Point mutations in a nanobody against a winged helix-turn-helix regulator

The target is a winged helix-turn-helix transcriptional regulator from Oscillospiraceae.

Target sequence, possibly a single domain of the protein: MSELGDMPRISYPVSTLYRRMQRYLSRKLAEEGLPVEAGQLPALLHTYWHPGITQDGIAAGVGIDKGTAARALARLEELSLICRVPDEVDKRVRRIHLTEQGLAIRQQVMDIYSQMYEILYQGLSQQEIAQAAALLGQLSENMHRHLRDTCRGKRQP

Starting nanobody, numbered sequentially rather than by an antibody scheme: QVQLQESGGGLEQAGDSLRLSCAASGLTDSTGSMGWFRQAPGKEREFVAYIYLSVGVAYYTNSVKGRFTISRDNAKNTVYLQMNSLKPEDTAVYYCARVPPEFGYFSENNVQYWGQGTQVTVSS

Nothing here is measured experimentally; all structures and binding effects are computational predictions.

1. Problem: The binder's V111, in CDR3, only grazes the target's H50. Is V111H predicted to reduce affinity for the target? Solution: Yes, predicted affinity falls. H111 forms a hydrogen bond to H50 through its backbone, something that does not require a histidine side chain. The contacts do not explain the decline, and the starting design remains the best design so far.

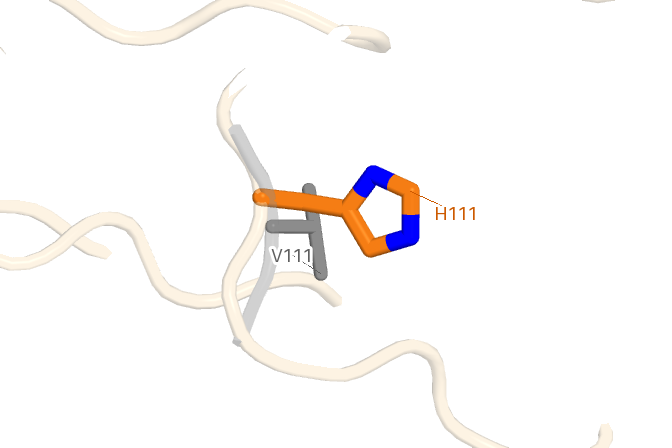
V111H with no target residue near enough to draw, in the close-up colours of gray for the old side chain, orange for the new one and blue for any target residues. Dashes in these pictures mark polar contacts in a single prediction; the description keeps to bonds found in a majority of the models.

2. Problem: The binder's T31, in CDR1, has no lasting contact with the target. How does T31S change predicted binding? Solution: It leaves predicted binding about as it is. S31 stays clear of the target too, so removing a methyl group here probably goes unnoticed at the interface. The mutation is not kept.

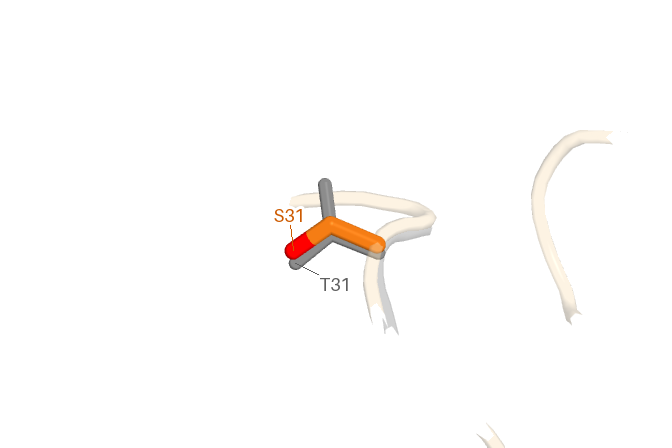
T31S, with no target residue close enough to be shown.

3. Problem: The binder's N110, in CDR3, brushes the target's H46, H50 and G61. If N110L goes into the binder, is the modelled complex more or less stable? Solution: More stable, by prediction. L110 settles against G61, while the binder's Q112 gains a hydrogen bond to the backbone of target W49 and a contact with H50. Glycine leaves its backbone exposed, and leucine may cover that surface better than a polar amide does. This variant becomes the best design so far.

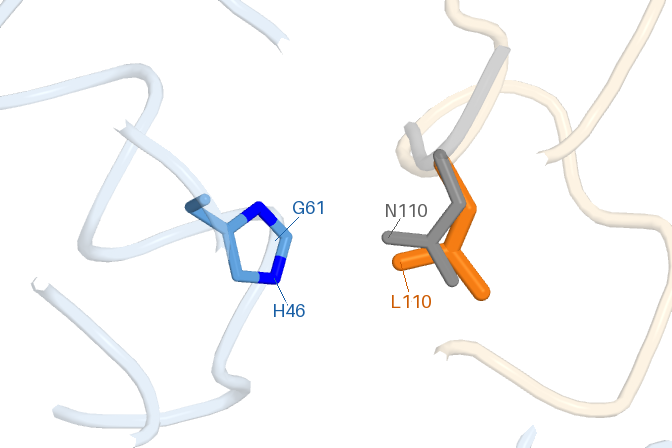
N110L beside target residues H46 and G61.

4. Problem: In the best design so far, Y52 of CDR2 rests on the target's A130 and hydrogen-bonds to the backbone of A134. With Y52D, is the binder expected to become less sticky toward the target? Solution: Yes, it is predicted to be less sticky. D52 keeps no steady hold, and new contacts from the binder's V55 to Q127 and A130, and from its Y59 to the A130 backbone, do not compensate. Aspartate is probably too short and too polar for this alanine-rich helix face. Y52 stays.

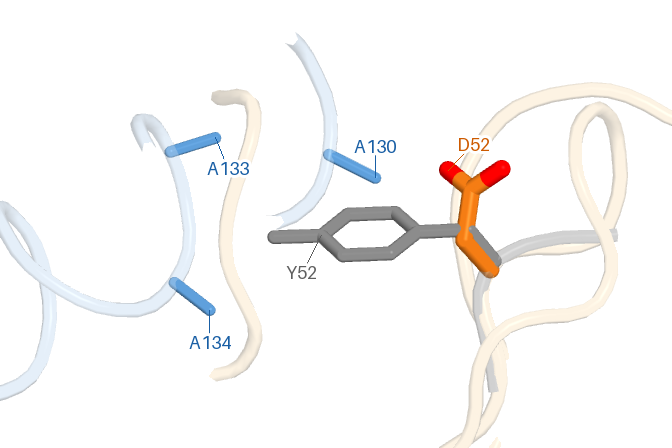
Y52D near target residues A130, A133 and A134.

5. Problem: The binder's Y59, also in CDR2, lies against the target's A134 and hydrogen-bonds to the backbone of Q131. Does Y59D reduce the computed affinity? Solution: Yes, it reduces it sharply. D59 falls out of contact, the binder's Y52 loses its bond to A134, and its F103 comes away from H50. Replacing a broad ring with a small charged group seems to loosen the fit well beyond this position. Y59 is retained.

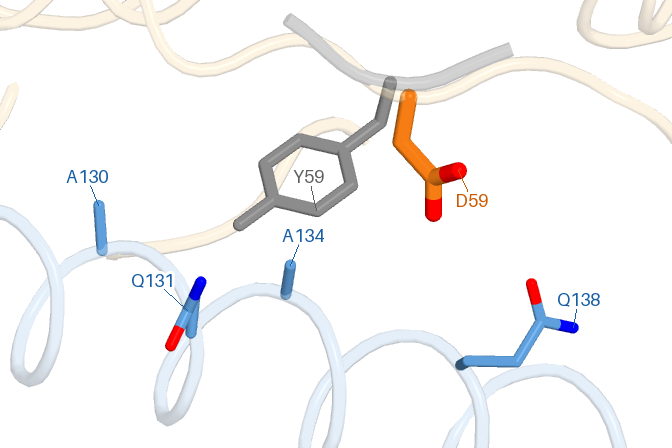
Y59D with target residues A130, Q131, A134 and Q138.

6. Problem: The binder's E102, in CDR3, hydrogen-bonds to the target's W49 and leans on both W49 and the target's M110. Briefly, what does E102G do to modelled binding? Solution: It erodes predicted binding severely. G102 makes no dependable contact, and its neighbour F103 lets go of target H50. Glycine offers no side chain to set against the tryptophan and may also leave the loop too flexible. The variant is discarded.

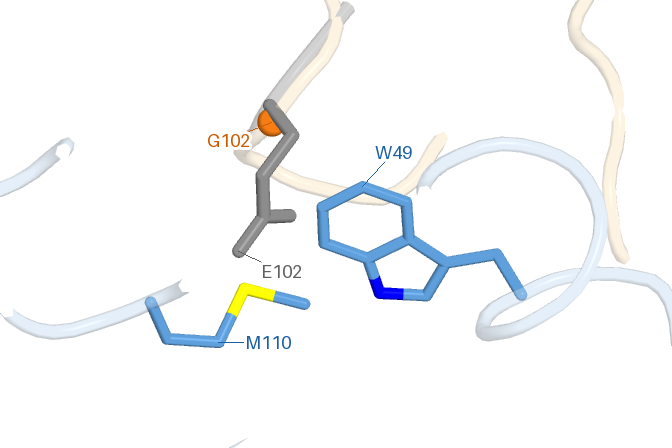
E102G next to target residues W49 and M110.

7. Problem: The binder's E102 is still in place, touching the target's W49 and M110. Would E102T make the predicted complex more or less stable? Solution: About equally stable in the model. T102 keeps a hydrogen bond to W49 and nestles against L45 and W49. Elsewhere, the binder's Y105 gains contact with target E141, while its Q112 loses contact with H50. The negative charge thus appears dispensable when another side chain covers W49. With no clear gain, E102T is not adopted.

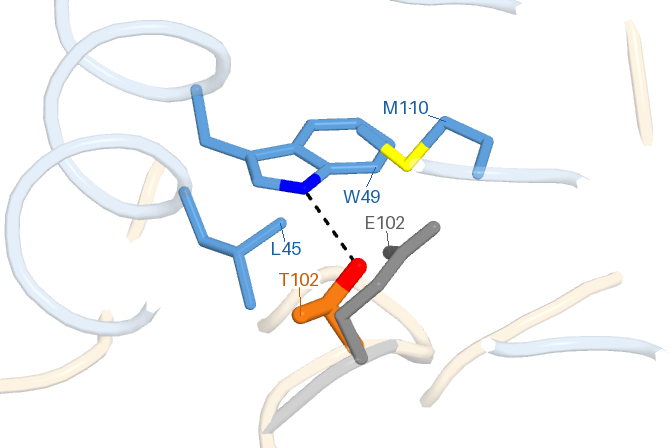
E102T among target residues L45, W49 and M110.

8. Problem: The binder's F103, in CDR3, presses against the target's H46, W49 and H50. Does the F103L variant become less sticky in the prediction? Solution: Yes, less sticky. L103 touches L45 and W49 but neither histidine. The binder's Y59 and V111 gain hydrogen bonds, while its Y52 loses the bond to A134 and its Q112 leaves H50. Leucine is hydrophobic, but it probably cannot span this cluster of target rings as a flat phenyl group does. F103 stays.

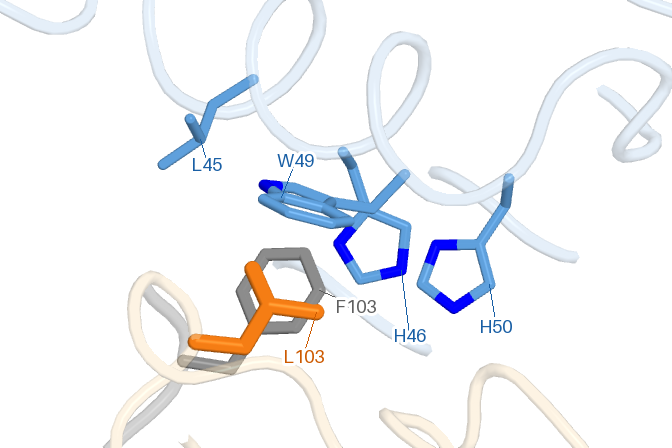
F103L facing target residues L45, H46, W49 and H50.

9. Problem: The binder's E102 has its hydrogen bond to target W49 and its packing against W49 and M110. Is E102F expected to reduce affinity? Solution: No, it raises the predicted affinity. F102 fits against the target's L45, W49 and Y113. The binder's V111 gains a backbone hydrogen bond to H50, though its Y59 loses the one to Q131. Since glycine does badly here and threonine breaks even, filling this hydrophobic, aromatic patch seems to count for more than hydrogen bonding to W49. The best design so far now carries N110L and E102F.

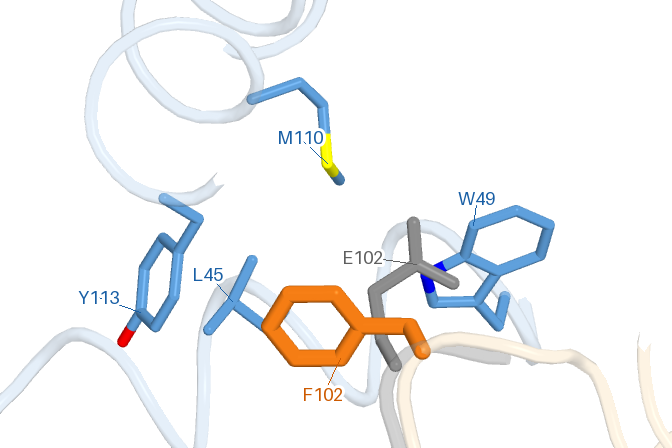
E102F with target residues L45, W49, M110 and Y113.

10. Problem: With F102 beside it, the binder's F103 still sits against the target's H46, W49 and H50. How, in short, does F103T change computed binding? Solution: It greatly weakens predicted binding. T103 holds no steady contact, and the binder's Y52 loses its bond to A134, although its V57 now meets target Q127 and A130. Threonine likely falls short of the rings that even leucine partly reaches. The mutation is dropped.

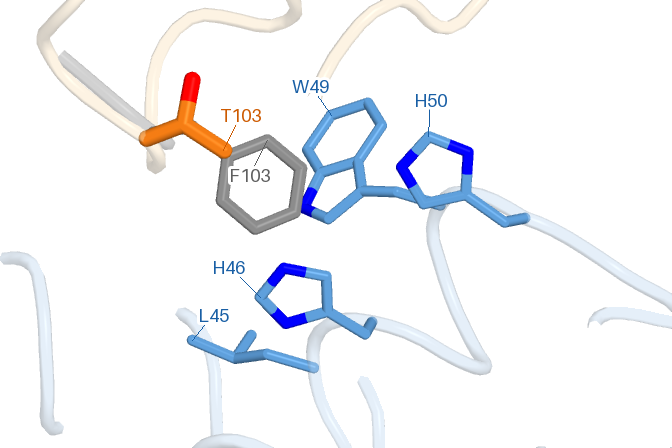
F103T and target residues L45, H46, W49 and H50.

11. Problem: The binder's L110 lies on the target's G61 and now also hydrogen-bonds to H50 through its backbone. With L110I, would the modelled complex be more or less stable? Solution: Less stable, the prediction says. I110 keeps both interactions and adds contact with H46, so the contacts alone do not account for the result. Isoleucine branches closer to the backbone, which may suit this loop's shape less well. L110 is kept.

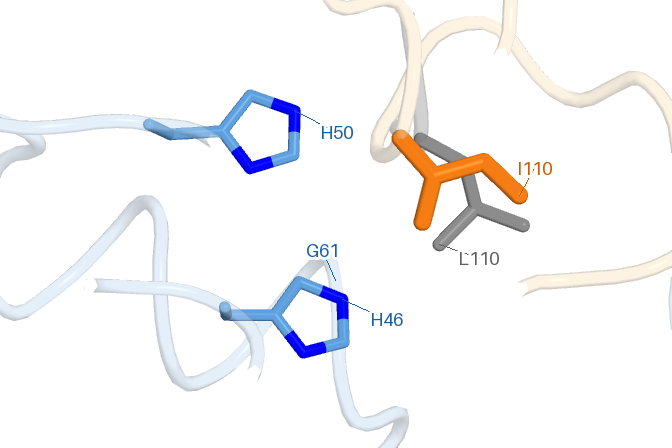
L110I alongside target residues H46, H50 and G61.

12. Problem: The binder's F103 spans the target's H46, W49 and H50. With F103N, is the binder predicted to become less sticky? Solution: Yes, far less sticky in the prediction. The variant cannot be placed reliably on the target, so no new contacts can be described. Taken with leucine and threonine, the small polar amide suggests that this position depends on a large, nonpolar ring. The best design so far is unchanged.

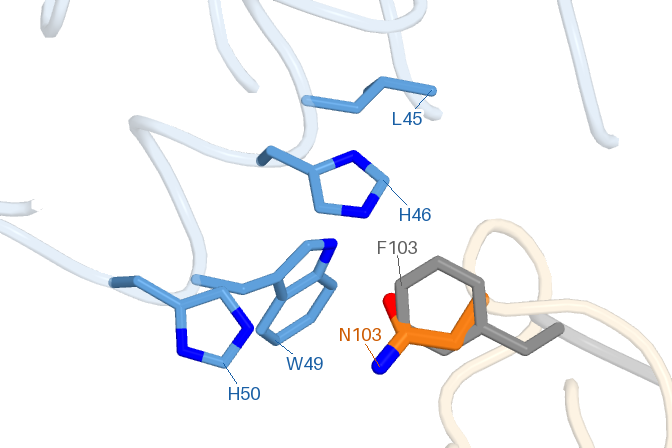
F103N shown with target residues L45, H46, W49 and H50.

13. Problem: The binder's N109, in CDR3, rests against the target's A60. Does N109V reduce predicted affinity? Solution: No, it leaves it roughly as it is. V109 touches both A60 and G61, but the added contact brings no clear benefit. Neither the amide nor a nonpolar replacement seems to contribute much here, and N109 remains.

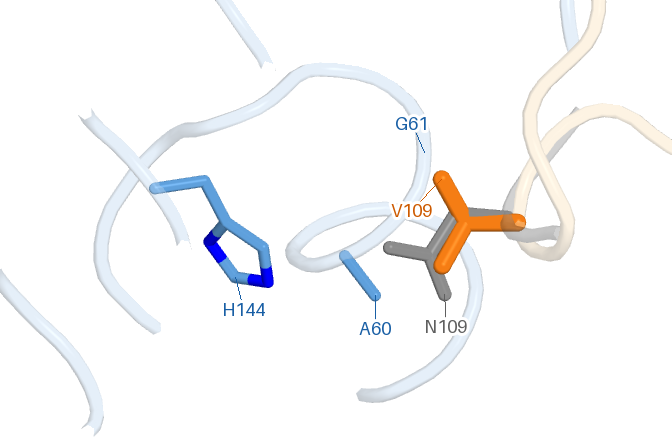
N109V near target residues A60, G61 and H144.

14. Problem: The binder's P100, in CDR3, sits against the target's W49. How does P100W alter modelled binding? Solution: It erodes predicted binding heavily. W100 still touches W49, but the binder's F103 loses contact with H50. Proline's compact ring restricts the backbone and may help position the loop, whereas a bulky tryptophan could displace its neighbours. P100 is retained.

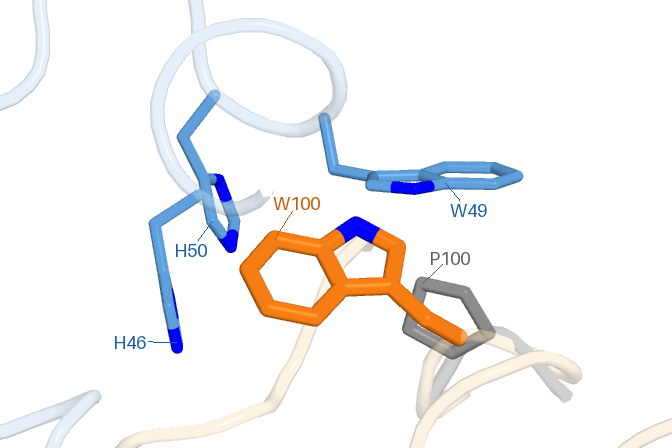
P100W beside target residues H46, W49 and H50.

15. Problem: The binder's N109 still has its contact with the target's A60. If N109W goes in, is the computed complex more or less stable? Solution: About equally stable, by prediction. For all its size, W109 touches just A60. Because asparagine, valine and tryptophan fare alike, this position probably lies at the rim of the interface, with room to spare. The mutation is not carried forward.

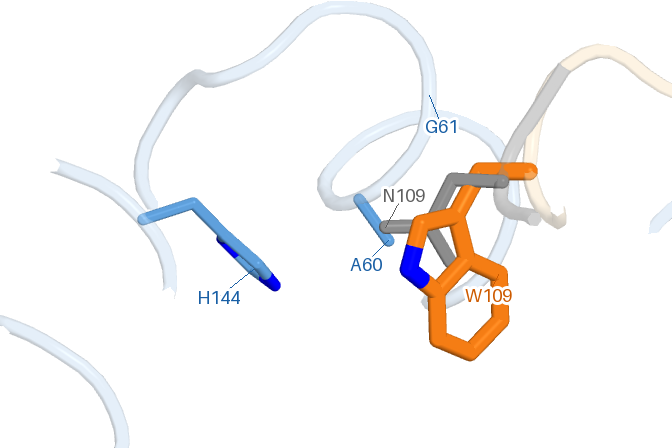
N109W with target residues A60, G61 and H144.

16. Problem: The binder's Y52 covers the target's A130 and hydrogen-bonds to the A134 backbone. Is the Y52F variant expected to be less sticky toward the target? Solution: Yes, it is predicted to be less sticky. F52 stays on A130 but lacks the hydrogen bond, and the binder's L110 slips off G61. Only a hydroxyl group has been removed, which suggests that this group helps secure CDR2 to the helix. Y52 stays.

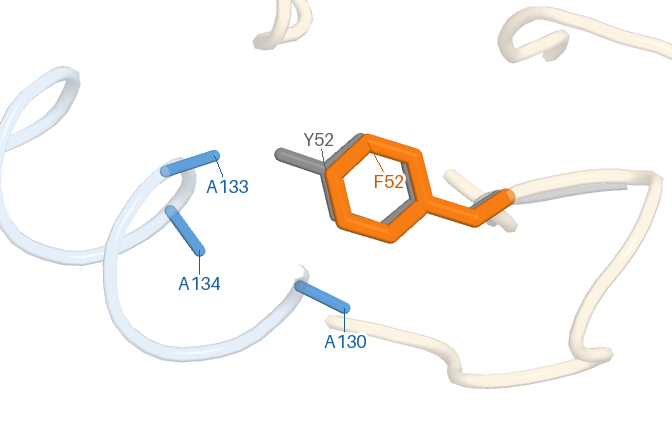
Y52F against target residues A130, A133 and A134.

17. Problem: The binder's Y52 keeps its contacts with the target's A130 and A134. Does Y52Q reduce the modelled affinity? Solution: Yes, it reduces it. Q52 lies against A130 and hydrogen-bonds to that residue's backbone instead of A134's. A flexible amide bonding elsewhere on the helix is apparently no substitute for a rigid ring tipped with a hydroxyl. The variant is set aside.

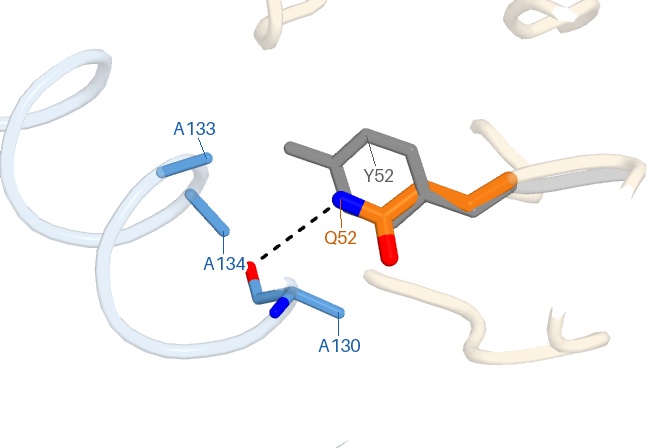
Y52Q next to target residues A130, A133 and A134.

18. Problem: The binder's Y52 has its ring on the target's A130 and its hydrogen bond to A134. Put briefly, how does Y52W change predicted binding? Solution: It weakens predicted binding. W52 only skims A130 and makes no bond to A134, while the binder's V57 gains contact with A130. Like aspartate, phenylalanine and glutamine, tryptophan seems unable to reproduce tyrosine's combination of fit and hydrogen bonding. Y52 is kept.

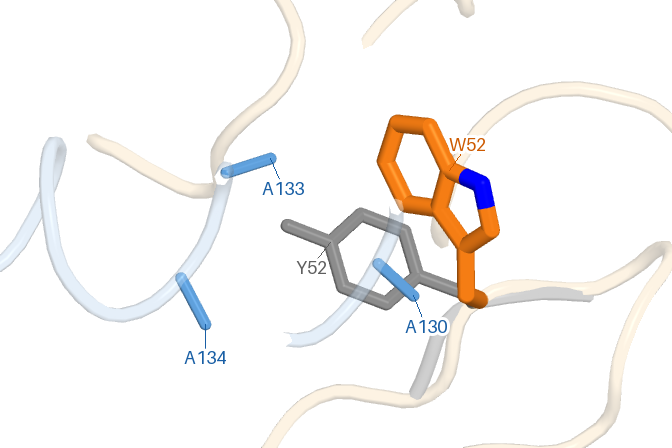
Y52W near target residues A130, A133 and A134.

The best design overall is the variant from problem 9, carrying N110L and E102F. It is predicted to bind better than the starting nanobody, with moderate confidence in the modelled interface.

Final sequence: QVQLQESGGGLEQAGDSLRLSCAASGLTDSTGSMGWFRQAPGKEREFVAYIYLSVGVAYYTNSVKGRFTISRDNAKNTVYLQMNSLKPEDTAVYYCARVPPFFGYFSENLVQYWGQGTQVTVSS

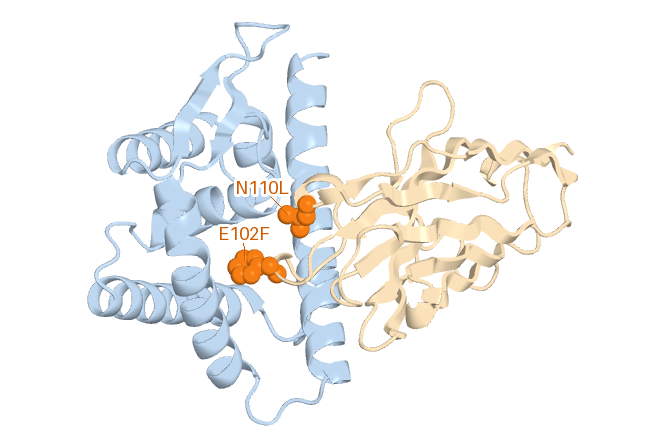
The whole final complex, with the target in pale blue, the binder in pale orange and the mutated side chains F102 and L110 as orange spheres.

The predictions favor a binder whose CDR3 wraps the target's W49 and its neighbours. Phenylalanine at binder position 102 meets L45, W49 and Y113, phenylalanine at 103 spans H46, W49 and H50, and a compact proline at 100 sits against W49. Leucine at 110, preferred to both asparagine and isoleucine, covers target G61. On the target helix bearing A130 and A134, the predictions favor tyrosines at binder positions 52 and 59, with Y52 supplying both a ring and a hydrogen bond to the backbone.

Binder positions 31 and 109 tolerate the mutations tried without clear benefit. The binder's E44 forms salt bridges with target R148 and R152, and its S107 hydrogen-bonds to E141, but neither is mutated, so their importance is untested.

The predictions argue against aspartate in place of either CDR2 tyrosine, any of the other replacements tried at 52, glycine at 102, smaller side chains at 103, tryptophan at 100 and histidine at 111. Above all, this target appears to favor closely fitting hydrophobic side chains around W49, and extra bulk or an extra contact is no guarantee of better predicted binding.